The target is an aminoglycoside nucleotidyltransferase from an Abditibacteriaceae bacterium, and the sequence shown may be one domain of it. Enzymes of this family inactivate aminoglycoside antibiotics by attaching a nucleotide to them.

Target sequence: MNTISQCVTVIRTLFDEAERRGILLWLENGWAIDARLGSITREHEDIDIAFASDKKAAYRELLATMGFNRHEVTDYGFLSRHNGLLLDSEPCFETNGEYGFENFPGGSCPIEKQGVIEGYNVRCVSWEAMYFEFLGYLDEIPREQWREKDFQSLRLIEAHLNQDQKQLLKDLHTRTIYVMDDTRC

The site poses a problem of mixed chemistry. One part is strongly acidic, with Glu28, Asp48, Asp88, Glu90, Glu133 and Glu140. Another is basic, with Lys56, Arg60 and Arg175. Between and around them lie greasy and aromatic surfaces, including Tyr76, Phe93, Phe104, Val179 and Met180. A binder must match charge to charge across a small area while still covering the nonpolar patches.

The starting binder is a 71-residue miniprotein. A short loop at its front end leads into helix 1, and helix 2 follows.

Starting binder: GFRVPFKKLLSIFQRILELYKEGKASDEQLKEKIEVYNNNKNRIEFQAKEGNSKAKEIIKVMEEIKKLVSR

Modelled complex:
Amino acid sequence: MNTISQCVTVIRTLFDEAERRGILLWLENGWAIDARLGSITREHEDIDIAFASDKKAAYRELLATMGFNRHEVTDYGFLSRHNGLLLDSEPCFETNGEYGFENFPGGSCPIEKQGVIEGYNVRCVSWEAMYFEFLGYLDEIPREQWREKDFQSLRLIEAHLNQDQKQLLKDLHTRTIYVMDDTRC
Amino acid sequence: GFRVPFKKLLSIFQRILELYKEGKASDEQLKEKIEVYNNNKNRIEFQAKEGNSKAKEIIKVMEEIKKLVSR
Repeated sequence: MNTISQCVTVIRTLFDEAERRGILLWLENGWAIDARLGSITREHEDIDIAFASDKKAAYRELLATMGFNRHEVTDYGFLSRHNGLLLDSEPCFETNGEYGFENFPGGSCPIEKQGVIEGYNVRCVSWEAMYFEFLGYLDEIPREQWREKDFQSLRLIEAHLNQDQKQLLKDLHTRTIYVMDDTRC
Repeated sequence: GFRVPFKKLLSIFQRILELYKEGKASDEQLKEKIEVYNNNKNRIEFQAKEGNSKAKEIIKVMEEIKKLVSR
């Protein structure tokens, strides 16, 4: 089984079993882009997942059944490794019946399964959420250190947003950073 | 995924607390930083419960800031 085939198997198994257990999951970043496009555009080194925060224990239990039983806590969630695969997991939070992330645009974690991987319907974070996350990435990583896959991902995300949407997300990002700027005093 | 690093949040909160204790920052500036915390509260508190030491430290610093504003 090649790397793509291995990842597809893990995604289908994980998301299918999460559904049976009542655990809401969303694909993020590289796999979310491909799922929303309906085609696998490249190999991905890891699988990025958002999980409903109130289901953390059940999600960890599910991961253990699949061999992902060692976890490294990060600033945003945890990393899990098994059989040469990396799952990069983070919580998303419910507010008034919608799931998302703090400071992010509304509708970041839609309940409707909007992506497809080899005929399997999956939940994915929104194009807007992925763009907003990349704006933060731009602030933290000098452009000359960006990898080719980062440029490819940005181009694909931007192709699915009109100029008004991009400007609104840029404005939201600026307001978020402005509030955190301690030199503004 | 990418989020504002806890190292950056901790630095911001520690700095404003230091400036306030030196008489170089206002109550309003402390209140602004409380709002920054509140905009990241779910992630900070979730990760502190998970054992993230920086998140726990952020909570401690923010408790001190809140006491100073409420005196």

Every structure and every binding effect described here was computed; nothing was measured. Each round applied its substitutions to the template, meaning the best design so far. Where several were made together, the outcome belongs to the set.

Round 1: positions 5, 39 and 50

The substitutions were proline 5 to phenylalanine, asparagine 39 to glutamine and glutamate 50 to methionine. Predicted engagement of the target by this variant waned severely, so the template stayed as it was. In the template, the binder's Pro5 only grazed the target's Asp75, while Asn39 made a backbone hydrogen bond to Asn103. Glu50, on helix 2, formed salt bridges with the target's Lys56 and Arg60. The variant could not be placed reliably, so its new contacts are unknown. Methionine carries no charge, so it probably could not replace those salt bridges.

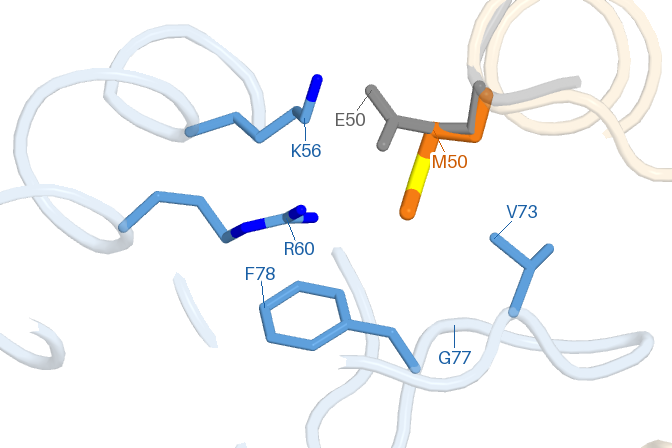
Glutamate 50 to methionine in the binder, with the old side chain gray, the new one orange and target residues Lys56, Arg60, Val73, Gly77 and Phe78 blue. These views use one predicted model apiece and draw its polar contacts as dashes; a bond that most other predictions lack is treated as absent in the text.

Round 2: positions 40 and 46

Asparagine 40 became lysine and phenylalanine 46 became histidine, both on helix 2. With these substitutions, the binder was predicted to bind the target far less strongly, and the template was kept. Asn40 had lightly touched the target's Glu102 and Asn103. Phe46 had rested against Phe51, Ser53, Lys56, Pro91 and Phe93. Again the model offered no trustworthy arrangement of the variant. The old contacts alone do not explain so large a loss, nor which substitution caused it.

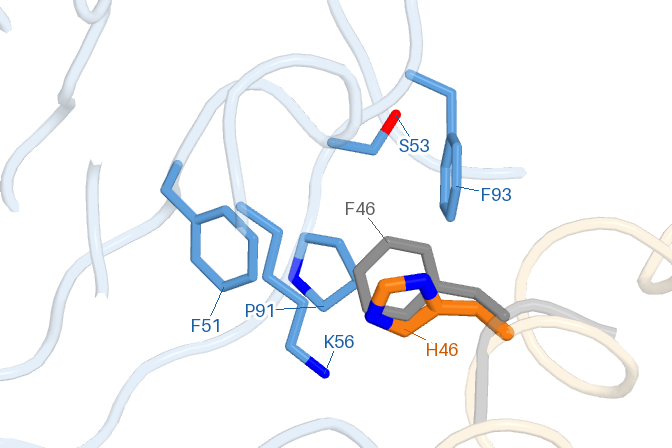
Phenylalanine 46 to histidine in the binder, beside target residues Phe51, Ser53, Lys56, Pro91 and Phe93.

Round 3: positions 43 and 50

This round combined arginine 43 to lysine with glutamate 50 to isoleucine. The variant was thought to leave the binder far less able to bind the target, and the template did not change. Arg43's side chain had hydrogen-bonded to the backbone of the target's Asp75 and lain against Tyr76. Lys43 lost both contacts and gained a salt bridge with Glu90, while the backbone hydrogen bond to Glu102 survived. Ile50 touched Val73 but, being uncharged, likely gave up the attraction to Lys56 and Arg60. Elsewhere, the binder's Phe2 lost its backbone hydrogen bond to Glu133, and Arg3 its salt bridge with Glu90.

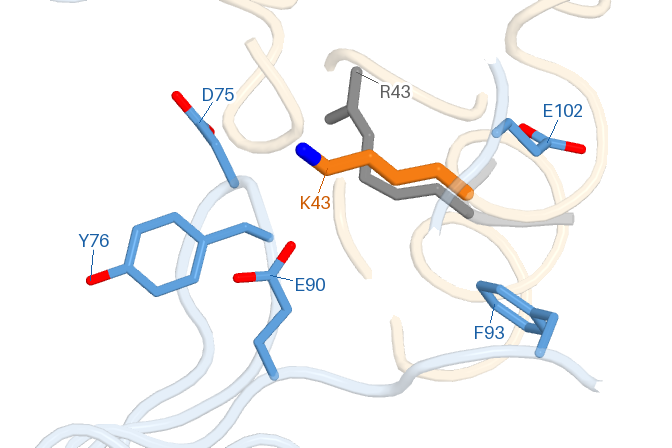
Arginine 43 to lysine in the binder, beside target residues Asp75, Tyr76, Glu90, Phe93 and Glu102.

Round 4: positions 4 and 42

Valine 4 was changed to isoleucine in the front loop, and asparagine 42 to leucine on helix 2. The variant's affinity for the target was estimated to be close to that of the template, which was retained. Ile4 kept valine's contact with the target's Met180. Leu42 still covered Phe93 and Glu102 and kept the backbone hydrogen bond to Glu102, but its side chain no longer hydrogen-bonded there. The retained nonpolar contact may have offset that loss. The binder's Lys8 also lost its salt bridge with Glu140, while Leu19 newly met Cys185.

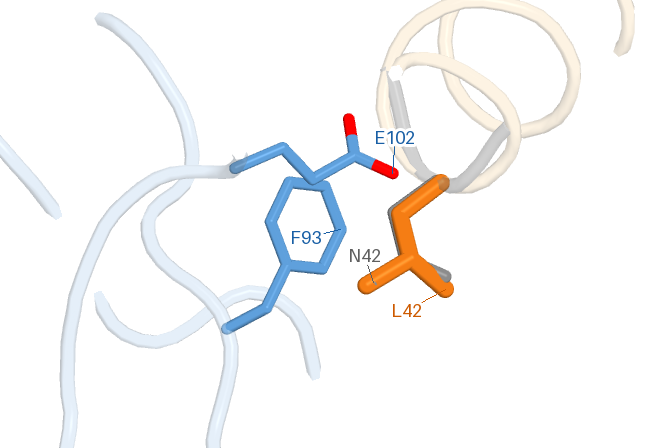
Asparagine 42 to leucine in the binder, beside target residues Phe93 and Glu102.

Round 5: positions 1 and 47

The pair was glycine 1 to methionine and glutamine 47 to phenylalanine. Judged against the template, the predicted effect on binding was roughly neutral, and the template remained in place. Gly1 had made only faint contacts; Met1 lay against the target's Glu140. Gln47's side chain had hydrogen-bonded to the backbone of Thr74 and Gly77. Phe47 lost those bonds but covered Tyr76, Gly77 and Pro91, so added aromatic surface may have compensated for lost polar contacts. The binder's Phe2 also lost its backbone hydrogen bond to Glu133.

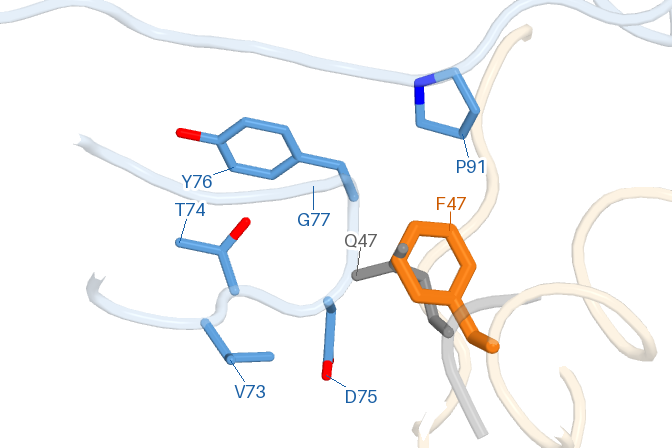
Glutamine 47 to phenylalanine in the binder, beside target residues Val73, Thr74, Asp75, Tyr76, Gly77 and Pro91.

Round 6: positions 1 and 46

Here glycine 1 became lysine and phenylalanine 46 became asparagine. Predicted engagement of the target by this variant intensified, and it became the new template. Lys1 formed salt bridges with the target's Glu28 and Asp88, and its side chain hydrogen-bonded to the backbone of Ile49 and Asp88. Its positive charge plausibly suits this acidic pocket. Asn46, by contrast, kept only a faint contact with Pro91, giving up the broad surface that phenylalanine had covered. The two effects cannot be separated.

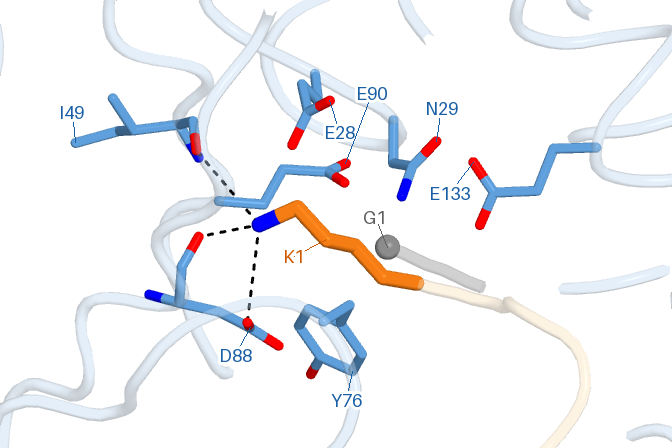
Glycine 1 to lysine in the binder, beside target residues Glu28, Asn29, Ile49, Tyr76, Asp88, Glu90 and Glu133.

Round 7: positions 1, 43 and 52

Three substitutions entered the new template: lysine 1 to tyrosine, arginine 43 to tyrosine and asparagine 52 to leucine. The binder so edited was predicted to bind the target far less strongly, and the round 6 design stayed the template. Tyr1 touched the target's Glu28, Asn29, Glu90, Phe101, Phe104 and Glu133, but without lysine's charge it probably paired less well with the acids. Tyr43 gained contacts with Pro91 and Phe93 but lost the hydrogen bonds to Asp75 and Glu102. Leu52 met Val73, replacing hydrogen bonds to Thr74 and Asp75.

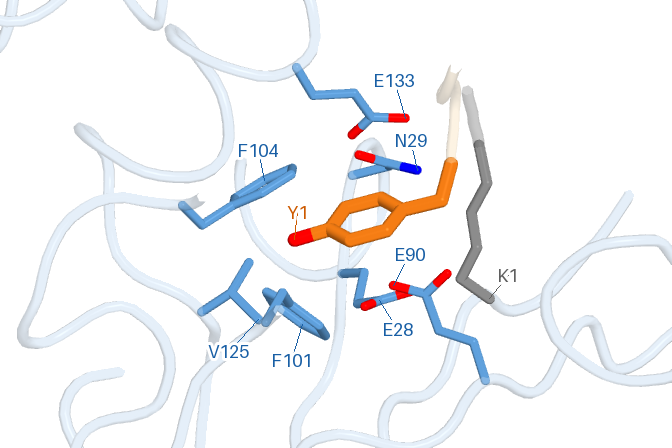
Lysine 1 to tyrosine in the binder, beside target residues Glu28, Asn29, Glu90, Phe101, Phe104, Val125 and Glu133.

Round 8: positions 1 and 4

Lysine 1 was changed to histidine and valine 4 to leucine. The variant was thought to leave the binder less able to bind the target, so the template was not replaced. His1 occupied much the same surroundings as lysine and hydrogen-bonded to the target's Glu28, Asp88 and Glu90. The salt bridges and the bonds to the backbone of Ile49 and Asp88 were gone, perhaps because histidine is often uncharged near neutral pH. Position 4 had no lasting contact before, and Leu4 merely brushed Glu140.

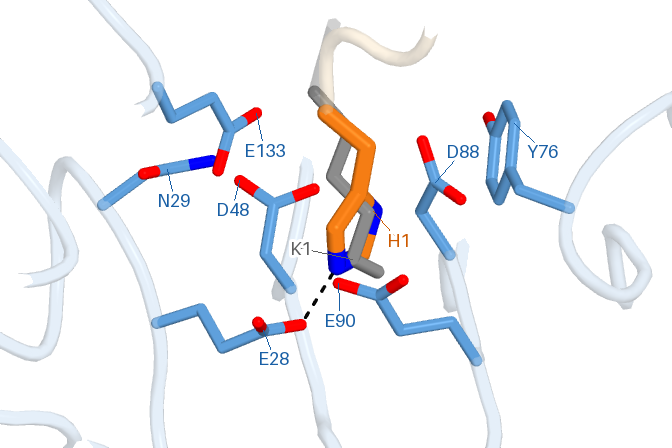
Lysine 1 to histidine in the binder, beside target residues Glu28, Asn29, Asp48, Tyr76, Asp88, Glu90 and Glu133.

Round 9: positions 6, 33 and 40

The set was phenylalanine 6 to glycine, lysine 33 to methionine and asparagine 40 to lysine. The variant's affinity for the target was estimated to be far lower than that of the template, which was kept. Phe6, on helix 1, had lain against the target's Asp75 and made a backbone hydrogen bond to it. Lys33 and Asn40 had only light contacts, with Asp181 and Glu102 respectively. No dependable pose emerged for the variant. Glycine has no side chain to fill phenylalanine's space, which may have contributed.

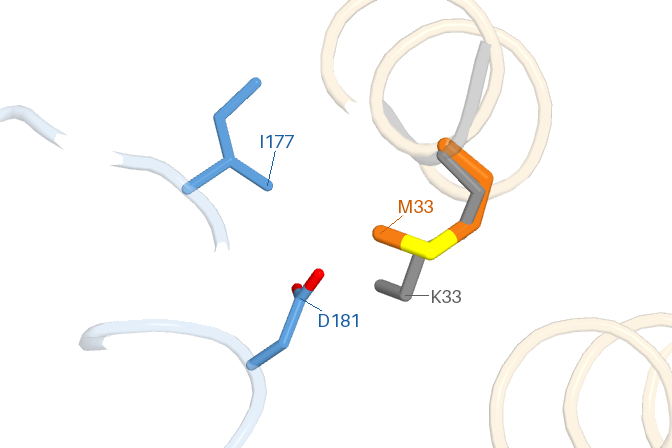
Lysine 33 to methionine in the binder, with the variant laid onto the earlier design's pose, beside target residues Ile177 and Asp181.

Round 10: positions 4, 32 and 52

Valine 4 became tyrosine, glutamate 32 became arginine and asparagine 52 became histidine. Judged against the template, the predicted effect on binding was an improvement, and this variant became the template. Tyr4 reached the target's Glu140 and Met180, where valine had held nothing steadily; its larger aromatic side chain probably helped. Arg32, on helix 2, gained a hydrogen bond to Tyr178 and contact with Val179. His52 kept the hydrogen bond to Asp75 and touched Val73, but lost the bond to Thr74's backbone. Credit stays with the trio.

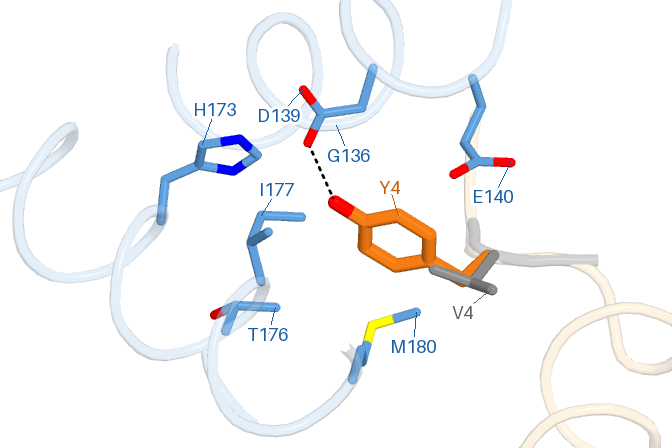
Valine 4 to tyrosine in the binder, beside target residues Gly136, Asp139, Glu140, His173, Thr176, Ile177 and Met180.

Round 11: positions 7, 32 and 35

This round joined lysine 7 to methionine, arginine 32 to phenylalanine and glutamate 35 to arginine. Predicted engagement of the target by the variant waned, and the round 10 design remained the template. Lys7 had scarcely met Asp75, and Met7 met nothing lasting. Phe32 moved to Cys185, giving up Tyr178 and Val179. Glu35 had formed a salt bridge with the target's Arg175; Arg35 held no steady contact, plausibly because like charges repel. The binder's Lys1 also lost its salt bridge with Glu90.

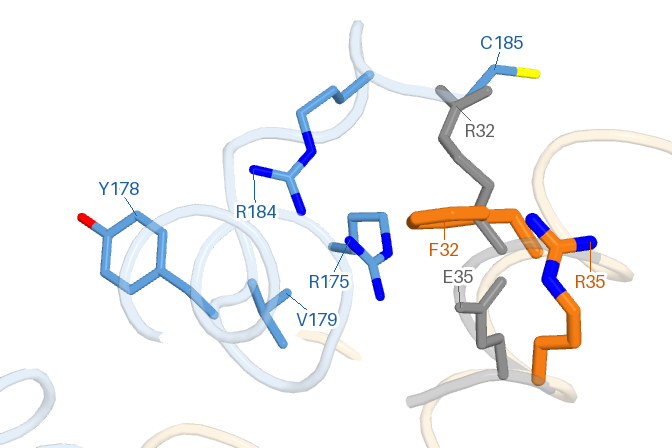
Arginine 32 to phenylalanine and glutamate 35 to arginine in the binder, beside target residues Arg175, Tyr178, Val179, Arg184 and Cys185.

Round 12: positions 1 and 6

Lysine 1 was replaced by leucine, and phenylalanine 6 by tyrosine. With both in place, the binder was predicted to bind the target far less strongly; the template was unchanged. Leu1 lost the salt bridges with the target's Glu28 and Glu90 and the bonds to the backbone of Ile49 and Asp88, keeping only faint contacts with Asn29 and Glu133. An uncharged, greasy side chain probably suits this acidic pocket poorly. Tyr6 kept phenylalanine's contacts and even added a side-chain hydrogen bond to Asp75's backbone.

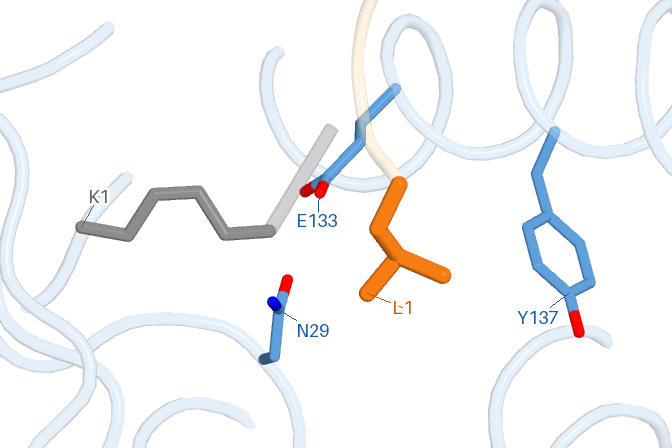
Lysine 1 to leucine in the binder, with the old binder laid onto the new pose, beside target residues Asn29, Glu133 and Tyr137.

Round 13: positions 1, 12 and 15

The substitutions were lysine 1 to tyrosine, isoleucine 12 to valine and arginine 15 to alanine. The variant was thought to leave the binder far less able to bind the target, and the template held. Tyr1 abandoned the acidic pocket for Glu140, probably for want of a positive charge. Val12 still touched Met180, and position 15 had no lasting contact before or after. Nearby, the binder's Phe2 lost its backbone hydrogen bond to Glu133 and its contacts with Gly136 and Tyr137.

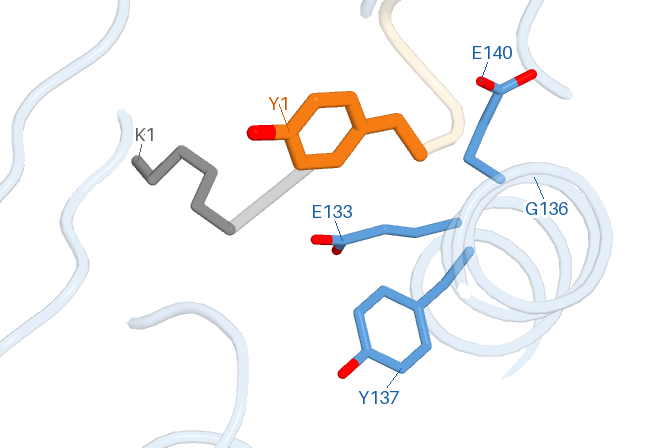
Lysine 1 to tyrosine in the binder, with the old binder laid onto the new pose, beside target residues Glu133, Gly136, Tyr137 and Glu140.

Round 14: positions 1, 32 and 50

Lysine 1 became arginine, arginine 32 became proline and glutamate 50 became glutamine. The variant's affinity for the target was estimated to be far lower than that of the template, which was retained. Arg1 kept its charge and formed salt bridges with the target's Glu28, Asp48, Asp88 and Glu90, though the bond to Ile49's backbone was lost. Pro32 lost Tyr178 and Val179. Gln50, polar but uncharged, kept a hydrogen bond to Lys56 but no salt bridge, which may have weakened that end. The binder's Arg43 also lost its backbone hydrogen bond to Glu102.

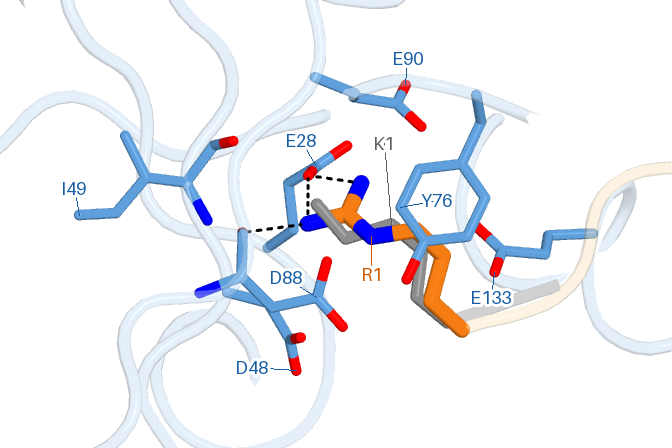
Lysine 1 to arginine in the binder, beside target residues Glu28, Asp48, Ile49, Tyr76, Asp88, Glu90 and Glu133.

Round 15: positions 2, 5 and 6

Phenylalanine 2 was changed to methionine, proline 5 to tryptophan and phenylalanine 6 to serine. Judged against the template, the predicted effect on binding was a large reduction, and the template was kept. Phe2 had made a backbone hydrogen bond to the target's Glu133 and covered Gly136, Tyr137 and Glu140. Phe6 had covered Asp75, and Pro5 had only skimmed it. The variant yielded no pose worth reading. Serine is small and polar, so it probably could not replace phenylalanine's packing.

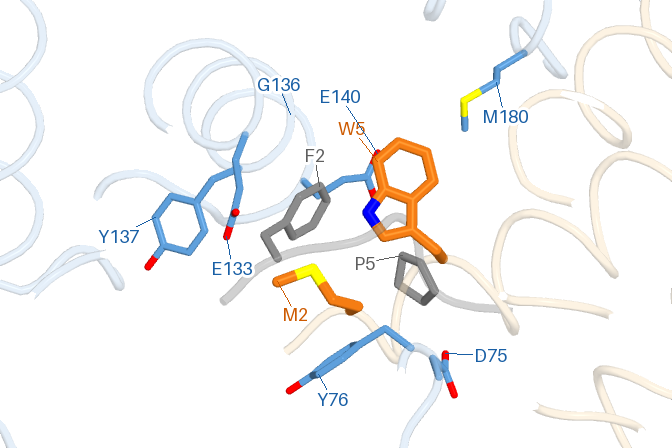
Phenylalanine 2 to methionine and proline 5 to tryptophan in the binder, with the variant laid onto the earlier design's pose, beside target residues Asp75, Tyr76, Glu133, Gly136, Tyr137, Glu140 and Met180.

What this target wants from a binder

The best design was the one from round 10, predicted to bind far more strongly than the starting binder. It carries Lys1, Tyr4, Arg32, Asn46 and His52.

Final binder: KFRYPFKKLLSIFQRILELYKEGKASDEQLKRKIEVYNNNKNRIENQAKEGHSKAKEIIKVMEEIKKLVSR

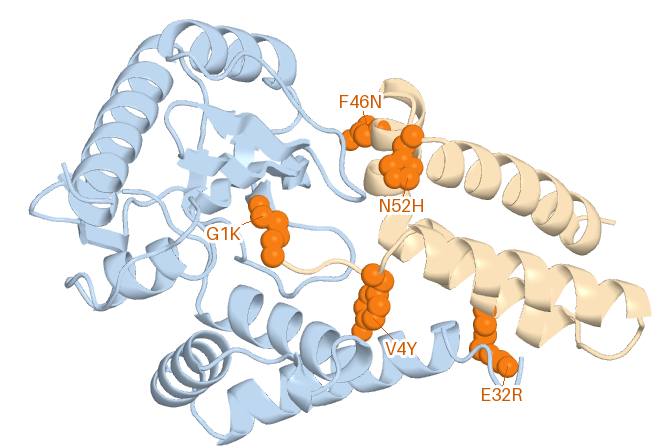
The whole final complex, with the target pale blue, the binder pale orange and the side chains that differ from the start shown as orange spheres.

The predictions favor a lysine at position 1, set among the target's Glu28, Asp48, Asp88 and Glu90. Tyrosine, histidine, leucine and arginine there all came with losses, though always alongside other substitutions. Arginine's case shows that salt bridges at this spot did not secure a good outcome by themselves.

At the other end, they favor a negative charge at position 50, facing Lys56 and Arg60: methionine, isoleucine and glutamine each appeared in a variant that fell far behind. Glu35 likewise seems worth keeping opposite Arg175. Arg43 is best left alone, since both lysine and tyrosine accompanied large losses.

Nonpolar and aromatic side chains suit the front of the binder. Phe2 and Phe6 are the safer choices, although tyrosine at position 6 kept its contacts and may not have caused that round's loss. Position 4 seems to welcome tyrosine, tolerate isoleucine and gain little from leucine. Arg32 and His52 belong to the best set, but their separate worth is unknown.

Positions 42 and 47 look more forgiving, as each accepted a greasy replacement at little predicted cost. Position 46 does not appear to need phenylalanine's broad contact. What the predictions advise against is uncharged side chains where the target offers a charge, small ones in place of Phe6, and lysine at position 40, which twice accompanied a large loss for reasons the contacts do not reveal.